How can a small protein hold a surface that mixes greasy side chains with histidines, amides and positive charges? The site on this target, a 2'-5' RNA ligase family protein from an unclassified Pedobacter, has them all. A binder must cover nonpolar patches while offering partners to the polar groups it shields from water.

Target sequence: MSVPLILTLILEEEPSAYFTSLRDEYFPVEKNFLKAHLTLFHHLPDIKIIDEDLSNYTLEQNTFMLETSGLMFLGMGFAVKMQSAELENLHASLQKKWWMYLTNQDRQKLRPHITIQNKVSPEQARVCMNEFLDRFEDRKVPSTGLALWEYLGGPWKLKKEYPWKDWK

The starting minibinder, 84 residues long: DEEEEELLNRLAEIIRRMRREGASDEEIQAAVNEAINEAMDGRDGEDLDRIEDRLRELFSAAGFEVLWIYNDHDNFYIEFEPKR

This is the structural model for those sequences.
């Protein structure tokens, strides 16, 4: 019995460390199992075609940039919004290809974001998000590939990384 | 399933009560999302698929338009606004 897979974008090391440090600051310690990540698909089947499509896609993809574009309230937390036409095209392409395997959530238009805080009350989330506005910085963030994870109910288990063409 | 029916009924009750009490849309959204997160703890997007149409219908009947349904395995968020 296979577990659902999660697909994330791999960020360059320095911005990844920066966002992870923000998670360490805002995310409740006892529930913060993950480094900062940008999720593309939340629930994929563990079947060969997923691996094959990711391998084929990343053979031809070079590094592209994302830009931070504000903050995003998530009910019990908040996130940094990200913007990239290249990412939107990548997501839409895979979304179309995998449509029959997707949950309704994954069939929605991608709202790219990096979660900084979760698992707090909505009131605390708004307070923290409003305070973070003073610290918010416009950043350009290089992507370096895709990562596939197994969802195990808490910490995710890395299954495979697919670096962009110019990153291996 | 029975837990899904109980959730839908609870959400309908929360919305009706809070509207009657004059709560803001933002207060209603917070209470709704807290209730859903409590009920959906540890569940995944396939569970949401089974009830998505009913969630949209429930919010529509209450005068809201659902804009986004989000579940990252540990957090559920439904974004909605008053209908025009």

Nothing here is measured: all structures and effects on binding come from a model. Mutations are always in the binder, and target residues are identified as such.

## Trial 1: Q29M

What does Q29M, in helix 2, do to binding?

Prediction: The design is about as likely to bind as before, by the model. Neither glutamine nor the greasier methionine keeps in touch with the target, and the starting design stays.

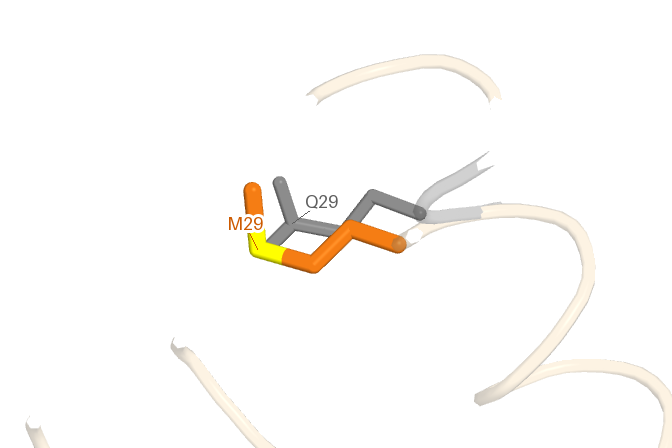
Q29M, with the old side chain gray and the new one orange; target residues, blue in close-ups, are too distant to appear here. These views use one predicted model apiece and draw its polar contacts as dashes; the text goes by what most predictions agree on, which may be fewer bonds.

## Trial 2: D49N/W68F

What happens with D49N/W68F, in helix 3 and strand 1?

Prediction: A weaker binder is expected, so neither mutation is kept. D49 rests against target T103 and N104 and hydrogen-bonds to the latter's backbone, whereas neutral asparagine only grazes that stretch. The smaller ring at 68 keeps target M72 and R111 but trades L74 for Q108. Binder E52 also loses its hydrogen bond to target N104. Either mutation could be responsible.

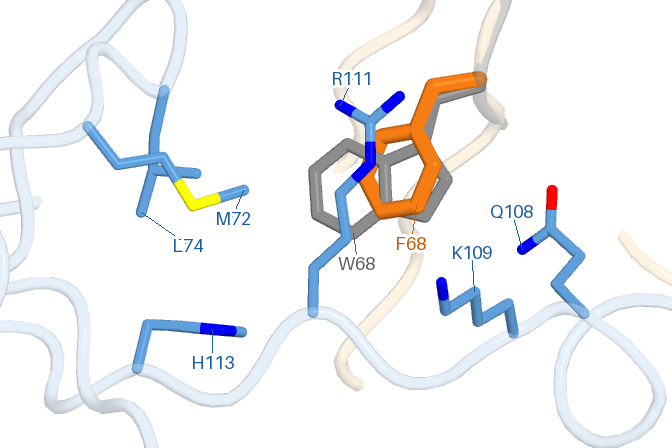
W68F beside target M72, L74, Q108 and R111.

## Trial 3: N75P

How does strand 2 respond to N75P?

Prediction: The model makes binding less likely, and N75 stays. Asparagine hydrogen-bonds to the backbone of target L74 and lies against target N118. Proline cannot donate a hydrogen bond and tends to distort strands. That may explain the loss, but the model cannot place this variant reliably.

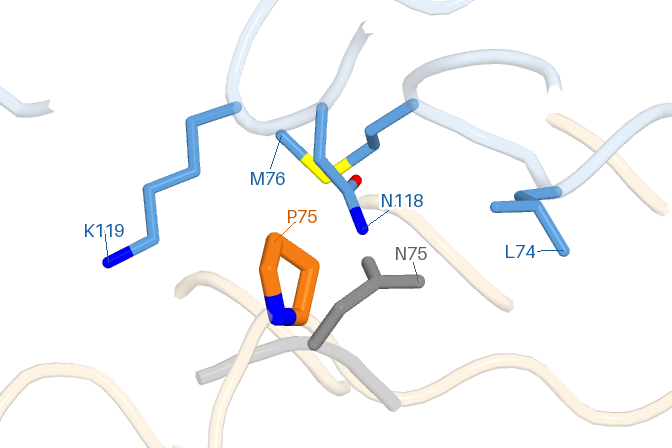
N75P with target L74, M76, N118 and K119.

## Trial 4: E46Y

Does E46Y, in helix 3, make a difference?

Prediction: Expected binding hardly changes, and the mutation is left behind. Glutamate touches target H43, while tyrosine finds no lasting partner. Contacts from binder A30 to target P122 and binder H73 to target I6 also disappear, at no evident cost.

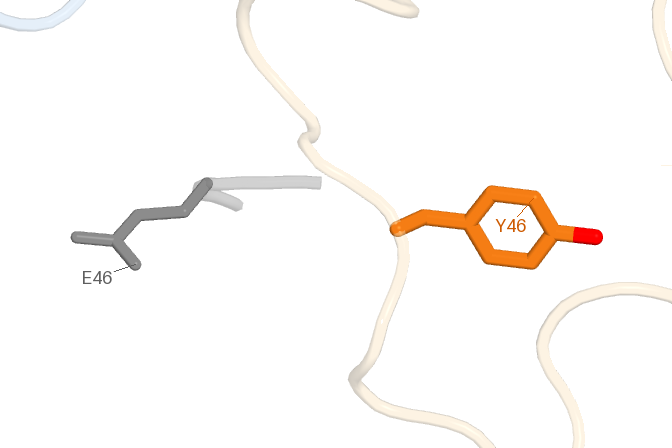
E46Y, with the old binder overlaid on the new pose and no target residue in range.

## Trial 5: Y70F/E79R

What follows from Y70F/E79R, in strands 1 and 2?

Prediction: This design is far less likely to bind, by the model, and is dropped. Y70 lies against target L74 and H113 and hydrogen-bonds to that histidine, while E79 forms a salt bridge with target R111. The mutations remove the tyrosine hydroxyl and reverse the charge facing the arginine. Both are plausible causes, but they are not separated, and the new binding geometry is uncertain.

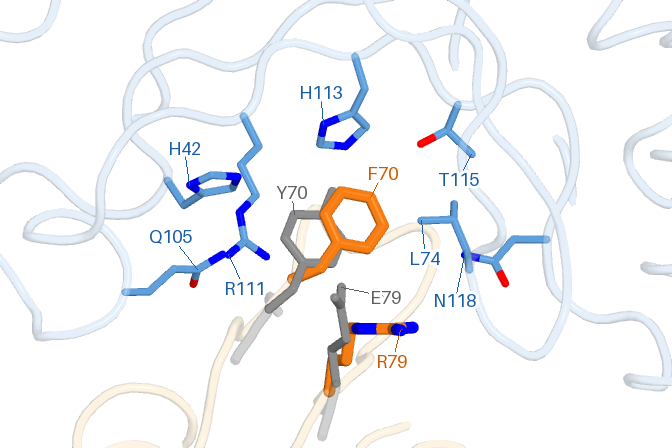
Y70F/E79R among target residues including L74, R111 and H113.

## Trial 6: G45P

What is the effect of G45P, in helix 3?

Prediction: The binder is expected to be about equally strong, and G45 stays. Proline restricts the backbone much more than glycine does, but neither has a steady contact with the target.

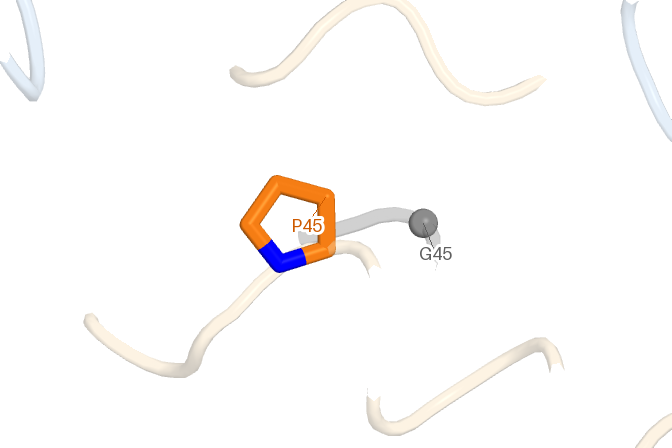
G45P, with the old binder overlaid on the new pose and no target residue near enough to draw.

## Trial 7: N33R/D72N

How does N33R/D72N, in helix 2 and strand 1, fare?

Prediction: Binding becomes less likely, by the model, so both are discarded. Position 33 loses its faint touch on target M76. Position 72 still brushes target H42 and Q105, but no longer N118. Elsewhere, binder A30 leaves target P122, and binder E52 and D74 lose hydrogen bonds to target N104 and K119. These scattered losses suggest a wider disturbance, which cannot be assigned to either mutation alone.

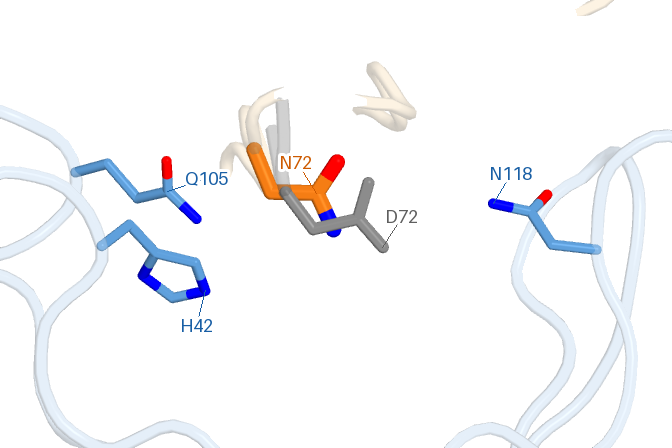
D72N with target H42, Q105 and N118.

## Trial 8: D74G

What does D74G do in the loop between the strands?

Prediction: It is expected to give a stronger binder, which becomes the best design so far. D74 leans on target K119 and makes a backbone hydrogen bond to it, whereas glycine scarcely reaches it. Binder N75, however, switches its hydrogen bond from the backbone of target L74 to target K119. Glycine's flexibility may let the loop settle more comfortably.

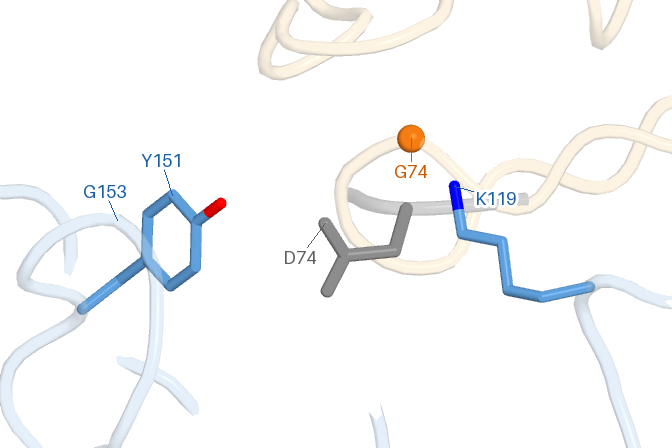
D74G near target K119, Y151 and G153.

## Trial 9: Y77W/E79Q

With G74 in place, what comes of Y77W/E79Q in strand 2?

Prediction: The pair is expected to weaken the binder and is not kept. Tryptophan covers the same target residues as tyrosine: F73, L74 and G75. Glutamine reduces the salt bridge with target R111 to a hydrogen bond, and binder E34 leaves target P122. Losing the charge pair would fit trial 5 too, though neither trial isolates it.

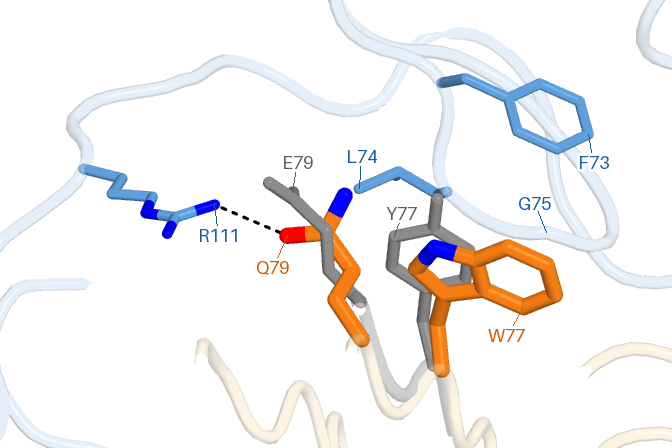
Y77W/E79Q against target F73, L74, G75 and R111.

## Trial 10: W68Y

How does W68Y, in strand 1, compare?

Prediction: The tyrosine version is less likely to bind, by the model, so W68 stays. In the best design so far, tryptophan spans target M72, L74, R111 and H113. Tyrosine reaches only target Q108 and R111. Like phenylalanine in trial 2, it loses the leucine, suggesting that this nonpolar patch suits the larger double ring.

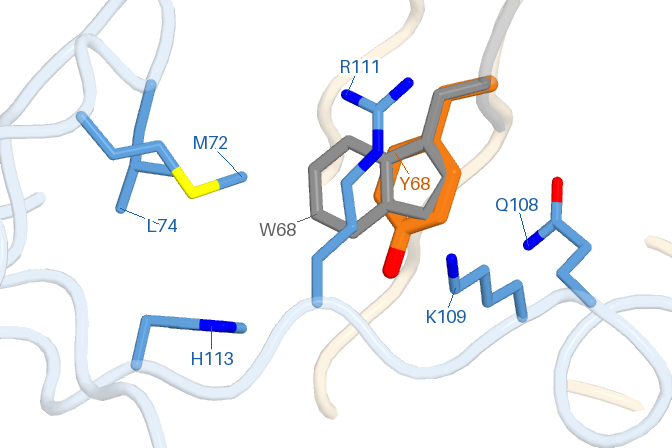
W68Y with target M72, L74, Q108, R111 and H113.

## Trial 11: E46A

What changes when E46A shortens a side chain in helix 3?

Prediction: The modelled chance of binding holds level, and E46 remains. Glutamate now only skims target H43, and alanine has no stable contact. Together with E46Y, this suggests that the position contributes little.

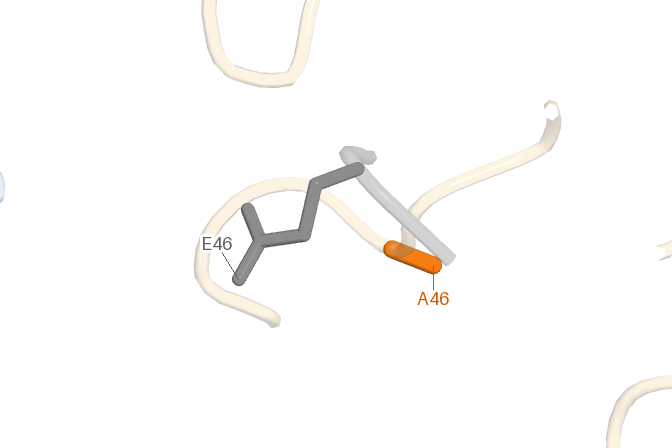
E46A, with the old binder overlaid on the new pose and no target residue close enough to show.

## Trial 12: E52H

Where does E52H, also in helix 3, lead?

Prediction: By the model, binding is more likely, making this the best design so far. Glutamate touches and hydrogen-bonds to target N104. Histidine gives up that bond but lies against both target N104 and Q108, while binder D49 gains backbone-mediated hydrogen bonds with target N104 and Q105. The ring may seat the helix better along these amides.

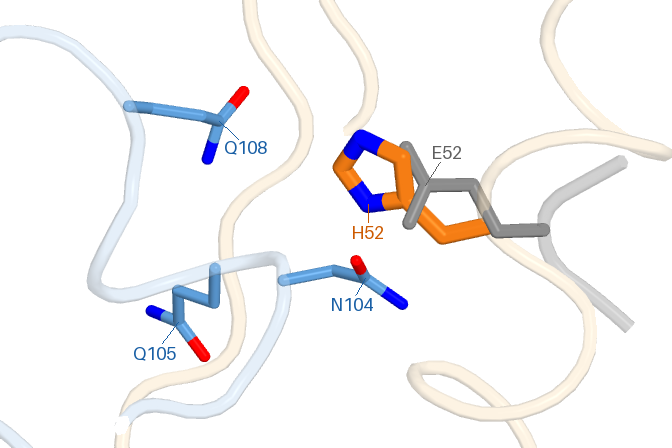
E52H beside target N104, Q105 and Q108.

## Trial 13: H52A

What if H52A then puts a methyl group at the same position?

Prediction: The expected result is a weaker binder, so H52 is retained. Alanine still touches target N104 but misses Q108, supporting the idea that histidine's reach matters. Binder A30 also leaves target P122, and binder L67 loses a backbone hydrogen bond to target R111. A contact gained between binder E46 and target H43 apparently does not compensate.

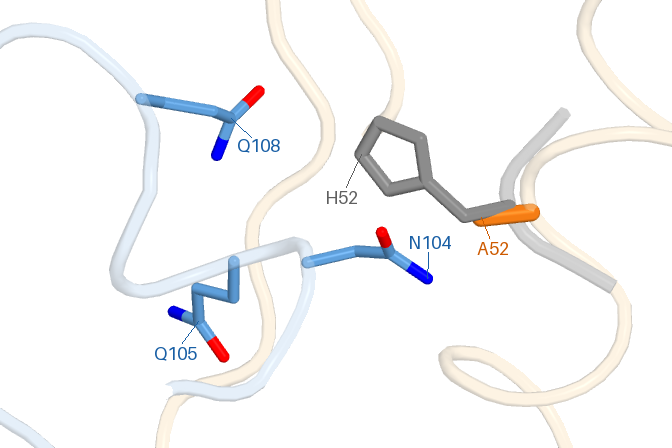
H52A beside target N104, Q105 and Q108.

## Trial 14: H73F/N75S

How does H73F/N75S, in the loop and strand 2, affect the design?

Prediction: A stronger binder is expected, and both mutations carry forward. Phenylalanine meets target I6, H42, Y151 and W156, as histidine does, but without the hydrogen bond to the backbone of target H42. A nonpolar ring may suit this largely aromatic pocket. Serine keeps the hydrogen bond to target K119 and adds one to target N118, which binder D72 now bonds to as well. Binder A30 and L67 lose their contacts with target P122 and R111. Neither mutation can take sole credit.

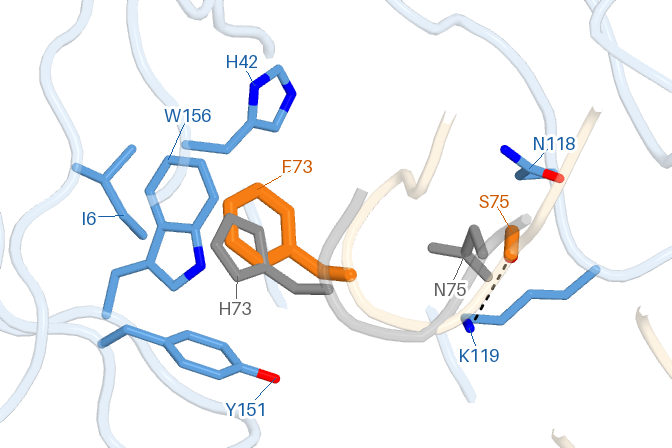
H73F/N75S with target I6, H42, N118, K119, Y151 and W156.

## Trial 15: A30V

What does A30V do in helix 2?

Prediction: The model finds binding about equally likely, and A30 stays. Valine reaches target P122, which alanine no longer steadily touches, but the added contact brings no clear benefit.

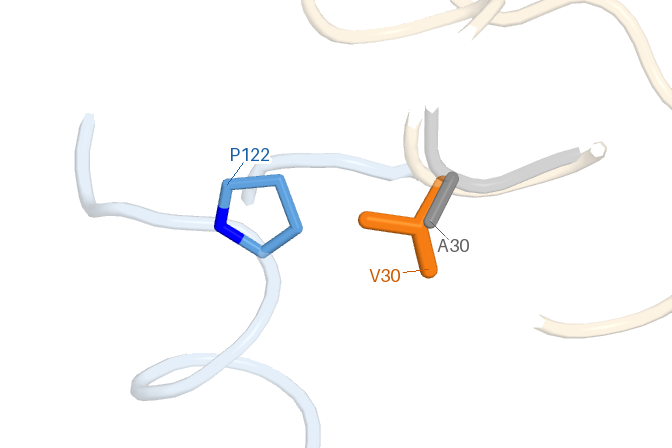
A30V next to target P122.

## What this target wants

The best design overall carries E52H/H73F/D74G/N75S. By the model, it is far more likely to bind than the starting design, and its interface is confidently predicted.

Final sequence: DEEEEELLNRLAEIIRRMRREGASDEEIQAAVNEAINEAMDGRDGEDLDRIHDRLRELFSAAGFEVLWIYNDFGSFYIEFEPKR

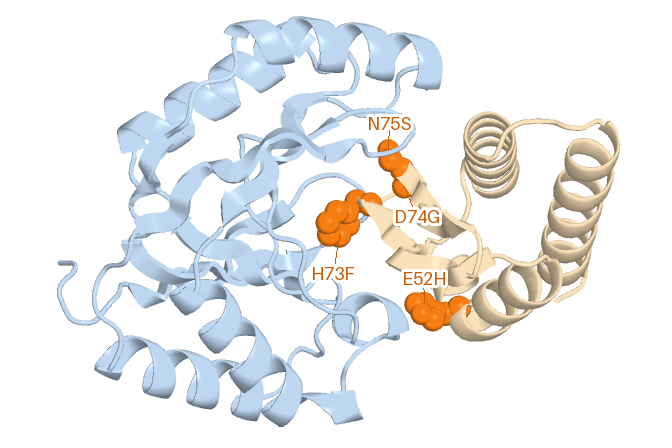
The final complex, with the target pale blue, the binder pale orange and side chains that differ from the start as orange spheres.

The predictions favor aromatic side chains on the binder's strands and loop. A broad W68 covers target M72 and L74, Y70 bonds to target H113, and Y77 lies along target residues 73 to 75. Binder F73 occupies the pocket by target Y151 and W156, favored together with a small polar S75 and alongside a flexible G74.

Around these, the favored design matches polar groups. Acidic E79 pairs with target R111, D72 bonds to target N118, and D49 and H52 engage the stretch around target N104. The backbones of binder I69 and N71 bond to target Q108 and Q105.

The predictions argue against a smaller ring at binder position 68, alanine at 52 and proline at 75. Removing the negative charge at 49, 72 or 79 also looks risky, although each is tested only alongside another mutation. The substitutions tried at 29, 30, 45 and 46 make little predicted difference.